A lysine on a helix of the target, a DUF3459 domain-containing protein from Lactobacillus delbrueckii, meets both acidic and hydrophobic side chains of the starting antibody Fv. All structures and outcomes here are computed, and none has experimental confirmation.

Target: KSTRCYGKCSIYSCNWRIYYFYKKLIALRHQERILTDGSFELLDTADAVMAYHRENAEDKWLVVCNLTGEEQEVFLPDKVKEVLLANGPVPEDLSAAVLPAYVAFLCRVKK

Starting binder: VH: EVQLLESGGGLVQPGGSLRLSCAASGFIFFLSLTSWVRQAPGKGLELVSDIDNYGDDVATYYSDSVKDRFTISRDDSKNTLYLQMNSLRAEDTAVYYCTVEQNFYISYWGQGTLVTVSS VL: DIQLTQSPSSLSASVGDRVTITCRASQSIDYDYGSYLHWYQQKPGKAPKLLIYRASNLKSGVPSRFSGSGSGTDFTLTISSLQPEDFATYYCQHYDYYPSTFGGGTKVEIK

Here is the predicted structure of the unmutated complex.
């Protein structure tokens, strides 16, 4: 009996996409000091998109979340090094990208 | 660099048991969906089981062919995936691959461990 | 469950040929983020390796002679100029909405 729910958000509930992402992000916070002790910078994005950095001496991480049921544009200068967590596709070029509804991701970026 | 190091395969009689392990490194293990995929000699690929953790929740899947006989488990503190295989049958003979799925496709495959069920 | 039917089951071609392999799904596998159909290459004695994800996206490090296309139920993997190292078996895989399933494979032999 399968309980895997990846990709079923739009059929069952778009809230599952956000739920999945934040459940894992919260768990990661218990294991990674950058998420508890790193500096925090909220980024200037469209109202419907929340984006922020967490940064320490070694690393810089980016969180981006489209909390709406509509596509949202994002214009960020960050260069993605590695996707750490995502609930949907992550744009390769963030300088002029479109985020599908309810997509959220966490990635390492170039400092 | 990503490493998936499988162990526990071998020759076993029908009705016997084996426990497969996959030690992982080089990525943040607990964020990933992890799976066992098998390939019988000369045959295609088959998902056996997968497991994912959502904080304090756990989601598992088993193919019908192994349900109630195999148990997948994971120890995130040891970065290790397990497959307990009980009541083994000849048709379970296969190479078993440990796999890691990120971004909704299998990003990493182990080298596989051979399980042979023969009297 | 979603069944994936690959054709042909095997083929022989010469170095330099354009090779086309198809994968047909028993029902549409288009979702919010596109088609969740992936292509893998497996050489004898080796684990499979990802070539194409979500129908048409080339995995980093994979030669540009590989491409994927399709949507809905019909998908194609193309090798634009077959090379000796492309002797292998190719599998399509659906992963997302239903438990992951694989096509039966297409063995490509070089004359």
């Amino acid at each position: 009996k399968s309980t895997r729910c990846y990709g079923k958000c739009s059929i069952y509930s778009c809230n599952w996409r956000i739920y999945y992402f934040y459940k894992k992000l919260i768990a990661l916070r218990h294991q990674e000091r950058i998420l508890t002790d790193g500096s925090f910078e909220l980024l200037d994005t469209a109202d419907a998109v929340m984006a922020y950095h967490r940064e320490n001496a070694e690393d810089k991480w980016l969180v981006v979340c489209n909390l709406t049921g509509e596509e949202q544009e994002v214009f960020l200068p960050d260069k993605v090094k590695e996707v750490l967590l995502a609930n949907g596709p992550v744009p390769e070029d963030l300088s002029a990208a479109v985020l599908p509804a309810y997509v959220a991701f966490l990635c390492r970026v170039k400092k | 660099e990503v490493q998936l190091l499988e162990s526990g395969g071998g020759l076993v009689q029908p009705g016997g048991s084996l426990r497969l392990s996959c030690a992982a490194s080089g990525f943040i293990f607990f964020l990933s969906l992890t799976s066992w995929v098998r390939q019988a000699p000369g045959k295609g690929l088959e998902l056996v089981s997968d497991i994912d953790n959502y904080g304090d929740d756990v989601a598992t899947y088993y193919s019908d062919s192994v349900k109630d006989r195999f148990t997948i488990s994971r120890d995130d503190s040891k970065n290790t995936l397990y497959l307990q295989m009980n009541s083994l049958r000849a048709e379970d003979t296969a190479v078993y691959y440990c796999t890691v799925e990120q971004n909704f496709y299998i990003s990493y495959w182990g080298q596989g461990t051979l399980v042979t069920v023969s009297s | 469950d979603i069944q994936l039917t690959q054709s042909p089951s095997s083929l022989s071609a010469s170095v330099g040929d354009r090779v086309t392999i198809t994968c047909r799904a028993s029902q549409s596998i288009d979702y919010d983020y596109g088609s969740y159909l992936h292509w893998y290459q497996q050489k004898p004695g080796k684990a499979p390796k990802l070539l194409i994800y979500r129908a048409s996206n080339l995995k980093s490090g994979v030669p540009s002679r590989f491409s994927g296309s399709g949507s809905g139920t019909d998908f194609t993997l193309t090798i634009s100029s077959l090379q000796p190292e492309d002797f292998a078996t190719y599998y399509c895989q659906h992963y997302d909405y239903y438990p992951s399933t694989f096509g039966g494979g297409t063995k490509v032999e070089i004359k």

That lysine is target K24. HC and LC mark the binder's heavy and light chains, each numbered sequentially, and the incumbent is the best design so far.

Should HC L31W with HC D57E bind worse than the incumbent? Yes, the prediction is worse. In CDR-H1, L31 nestles against target K24, L28 and L85, while D57 in CDR-H2 hydrogen-bonds to target Y19 and pairs with K23. The variant has no reliable pose. Tryptophan may be too bulky, but either substitution could be responsible.

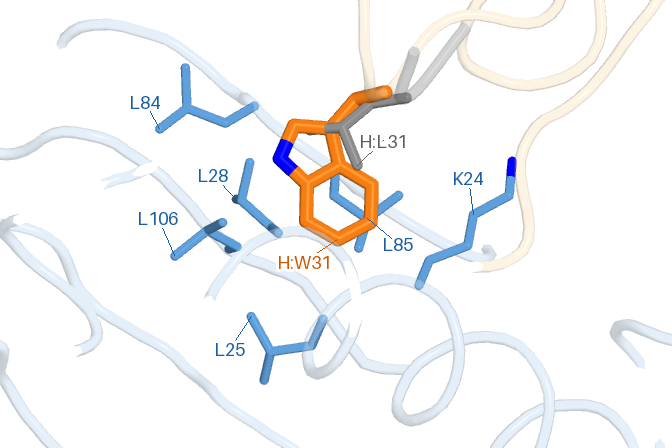
HC L31W near target K24, L28 and L85, with the old side chain gray, the new one orange and target residues blue. In every panel, a dashed line is a polar contact in that particular model; some don't hold up in repeat predictions, and the text doesn't count them.

What would you expect from HC Y54I with HC D57Y? Expect roughly unchanged binding. In CDR-H2, Y54 touches target Y6, W16, Y20 and K24, whereas isoleucine keeps only Y20. Tyrosine at 57 gives up the aspartate's bonds and finds no lasting partner. The contacts do not explain why these losses cost so little.

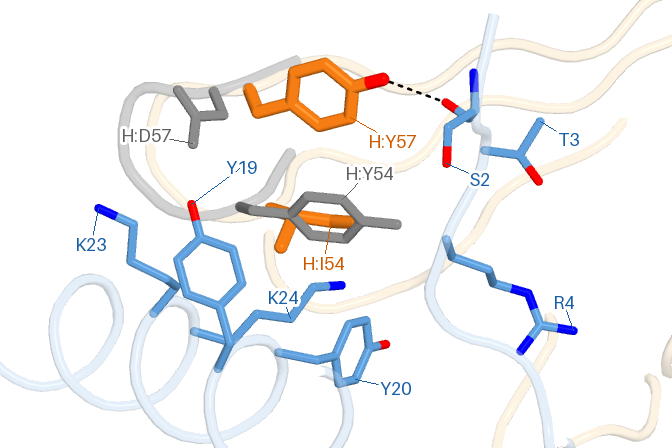
HC Y54I and D57Y near target Y19, Y20, K23 and K24.

True or false: LC Y33V, D96Q and S100R together strengthen binding. False; predicted binding is essentially unchanged. Y33 in CDR-L1 lies across target G88, P89, P100 and V103, hydrogen-bonding to R17 and the A101 backbone. Valine retains only the prolines, and the pose moves. In CDR-L3, Q96 gains a hydrogen bond to target S10, perhaps compensating, while position 100 stays out of contact.

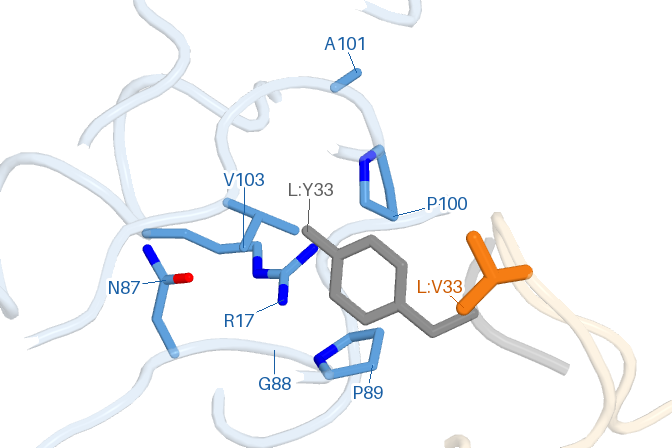
LC Y33V near target R17, P89 and P100.

Would HC S32L with HC N53D fall behind the incumbent? Yes, weaker binding is predicted, with no dependable pose. These CDR-H1 and CDR-H2 residues only graze target K24, so lost contacts explain little. They may instead help shape their loops.

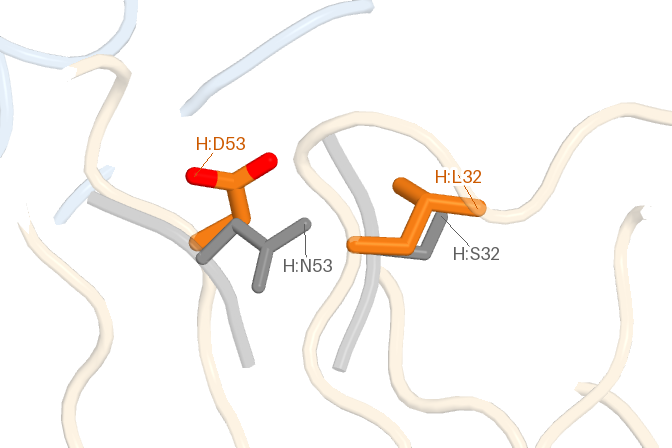
HC N53D and S32L, with no target residue close enough to draw.

What happens with HC I28P, HC L33K and LC Y97D? Expect weaker binding. In CDR-H1, I28 touches target L28, and L33 touches R4 and Y6; Y97 in CDR-L3 rests on target K8. The variant cannot be placed confidently. Proline may distort the loop, or lysine may repel R4.

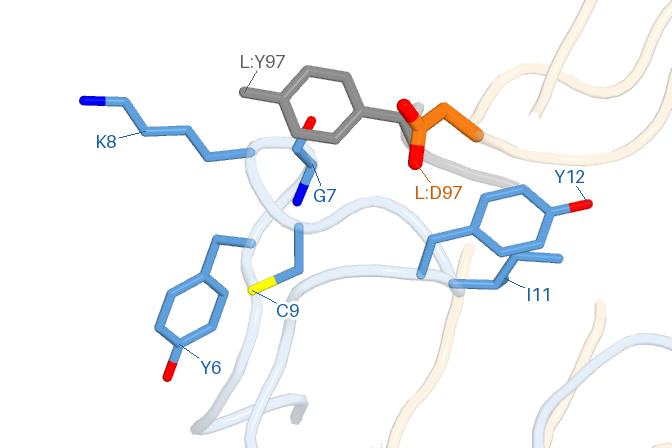
LC Y97D near target Y6 and K8.

True or false: HC D57E with LC Y33D and S100T strengthens binding. False; predicted binding weakens, and the pose is uncertain. Position 100 has no steady contact to lose, and glutamate preserves the charge facing target K23. Since valine was tolerated at LC 33, the trouble may be placing a charge against the target's prolines.

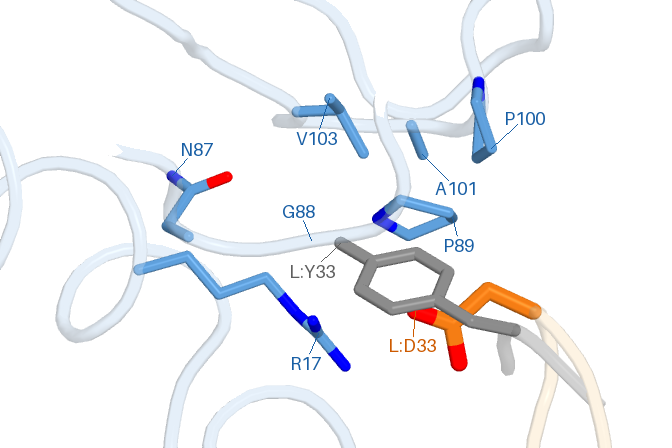
LC Y33D, laid onto the earlier pose, near target R17, P89 and P100.

Should we expect HC I28V, HC F104Y and LC S100G to do worse? Yes, the prediction is worse, without a trustworthy pose. Valine shortens the side chain touching target L28, tyrosine adds a hydroxyl where CDR-H3 meets target N87 and G88, and glycine may loosen CDR-L3. Their effects cannot be separated.

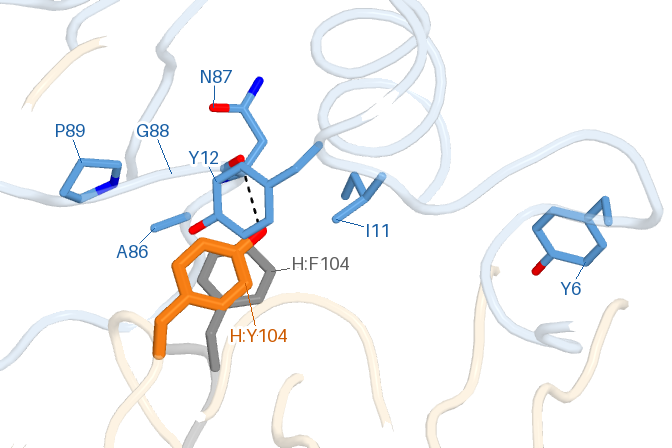
HC F104Y near target N87 and G88.

What would LC Y97D do alone? Expect about the same binding. Aspartate trades the ring's contact with target K8 for one with C5, forming no salt bridge, and HC I28 leaves target L28. The earlier setback involving Y97D therefore probably needed the HC substitutions.

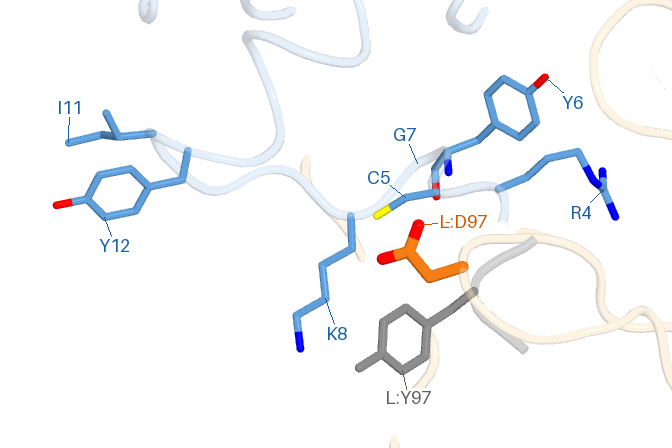
LC Y97D near target C5 and K8.

True or false: LC Y95H with LC P99M improves binding. False; the prediction hardly moves. In CDR-L3, histidine loses the tyrosine's contact with target R4, and position 99 remains away from the target. HC L33 also leaves R4 and HC I28 leaves L28, while HC F30 gains a backbone hydrogen bond to K24, possibly offsetting this.

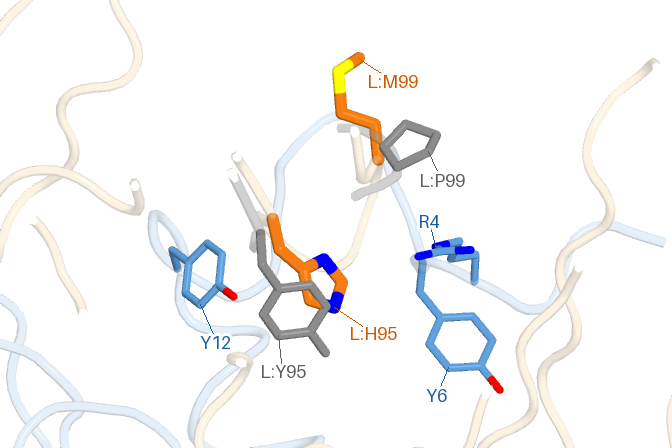
LC Y95H and P99M near target R4 and Y6.

Does HC Y54F bind worse than the incumbent? No, it should bind about the same. Phenylalanine keeps target Y20 and adds K23, letting go of Y6, W16 and K24. The hydroxyl looks dispensable, and Y20 is the contact that tyrosine, isoleucine and phenylalanine share.

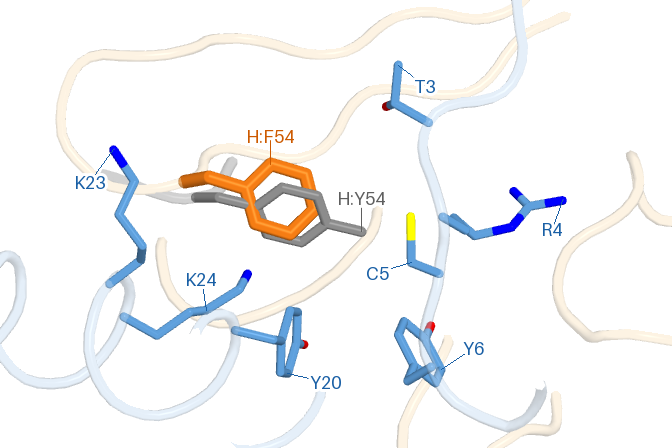
HC Y54F near target Y20, K23 and K24.

What would you expect from HC D57E alone? Expect much stronger binding, making this the new incumbent. Glutamate loses the hydrogen bond to target Y19 but keeps the K23 salt bridge and now lies against that lysine. HC F30 gains packing and a backbone hydrogen bond at target K24, although a few contacts elsewhere lapse. The extra methylene may let the loops settle better along the helix. Both earlier setbacks containing D57E now point to its companions, HC L31W and the LC pair.

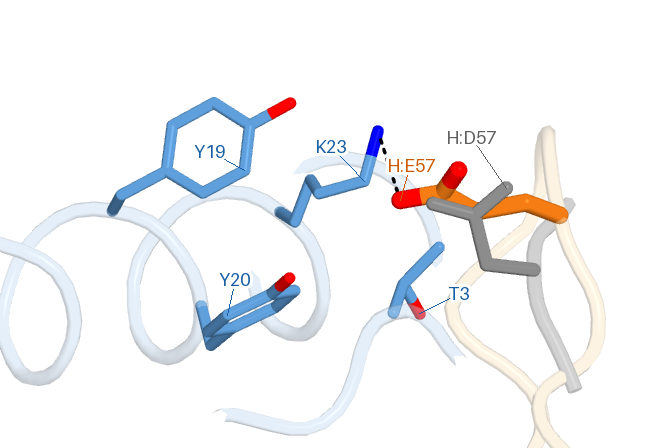
HC D57E near target Y19 and K23.

True or false: adding HC I28F, F30V and G55Y strengthens binding. True, predicted binding improves, and all three carry forward. In the incumbent, I28 touches target W61 and L84; phenylalanine also reaches L28, E32 and R108. V30 keeps the backbone bond to target K24 and the contacts with A27, L28 and Q31. In CDR-H2, G55 only brushes target A27, whereas tyrosine covers K23, I26, A27 and H30. HC E57 swaps its K23 salt bridge for a hydrogen bond to Y19. Broader burial plausibly explains the gain, though no substitution is isolated.

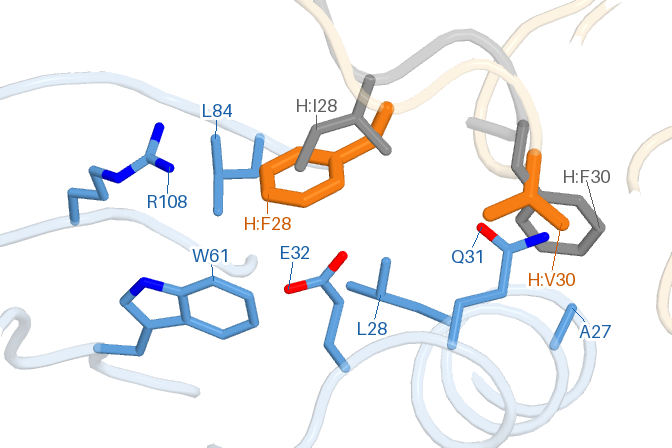
HC I28F and F30V near target L28, Q31, W61 and L84.

Should HC Y54R with LC D96S bind worse than this incumbent? Yes, that is the prediction. Arginine replaces packing on target Y20 and K23 with backbone hydrogen bonds involving Y20 and K24, while S96 barely reaches the target. The pose shifts, and HC V30 loses its hold on K24 and L28. A positive charge may suit these lysines poorly, though the serine could contribute.

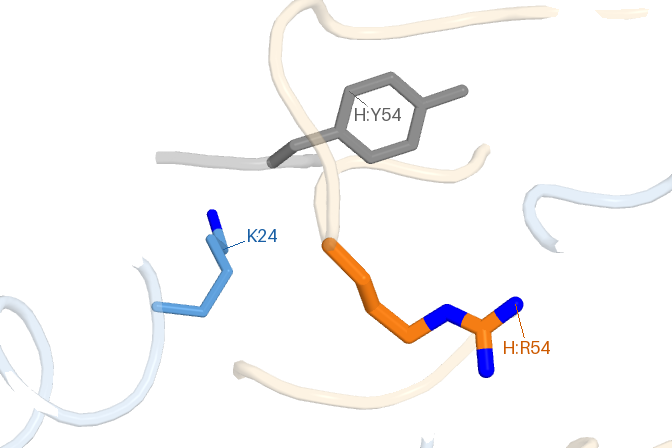
HC Y54R near target K24, with the old binder laid onto the new pose.

What would HC S32Y with HC Y105L bring? Expect much stronger binding, so both are kept. Position 32 still only grazes target K24. In CDR-H3, Y105 has no steady contact, but leucine settles on V83 and L84 of a target strand. Nearby, HC Q102 gains a hydrogen bond to the L84 backbone and packs against L85, and HC D50 gains a bond to target Y6. A closer fit to the strand is the likeliest explanation, although Y32 may help indirectly.

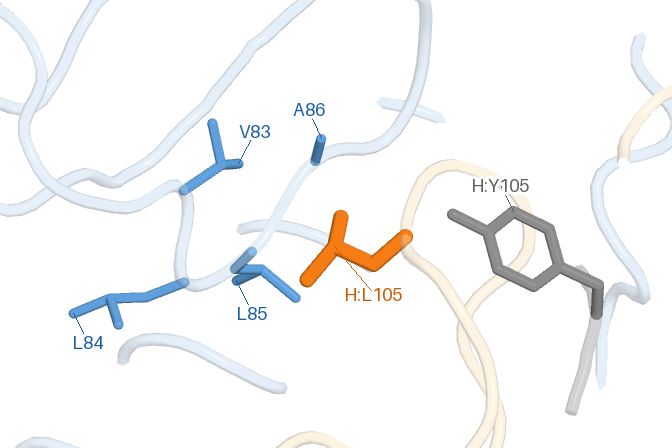
HC Y105L near target V83, L84 and L85, with the old binder laid onto the new pose.

This variant is the overall best, carrying HC I28F, F30V, S32Y, G55Y, D57E and Y105L. Its modelled interface is confident, and its predicted binding far exceeds the start's.

Final binder: VH: EVQLLESGGGLVQPGGSLRLSCAASGFFFVLYLTSWVRQAPGKGLELVSDIDNYYDEVATYYSDSVKDRFTISRDDSKNTLYLQMNSLRAEDTAVYYCTVEQNFLISYWGQGTLVTVSS VL: DIQLTQSPSSLSASVGDRVTITCRASQSIDYDYGSYLHWYQQKPGKAPKLLIYRASNLKSGVPSRFSGSGSGTDFTLTISSLQPEDFATYYCQHYDYYPSTFGGGTKVEIK

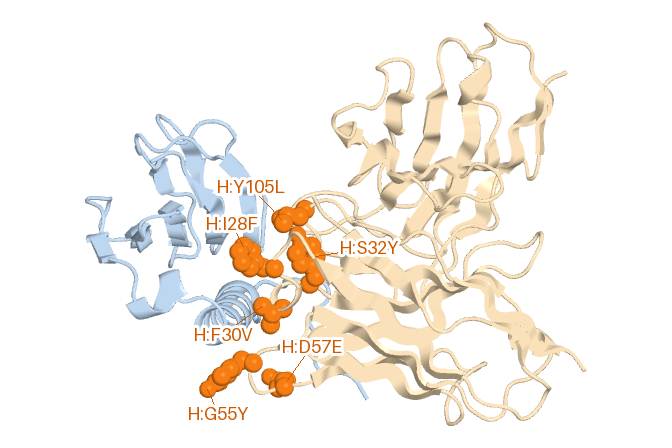
The final complex, target pale blue and binder pale orange, with changed side chains as orange spheres.

So what does this target want? The predictions favor acids facing its basic residues: HC D50 at R4, HC D52 at K24, LC D32 at R17, and HC D56 and E57 at K23, with glutamate at 57 the one gain shown in isolation. They favor hydrophobic cover for its helix and strands, from aromatics at HC 28, 54 and 55 and aliphatic side chains at HC 30, 31 and 105. HC Q102 bonds to the strand's backbone, while HC F104 and LC Y33 cover the loop around target P89. LC 95 and 97 appear more forgiving. On the weaker evidence of combined substitutions, the predictions discourage tryptophan at HC 31, proline at HC 28, positive charge at HC 33 or 54, and aspartate at LC 33.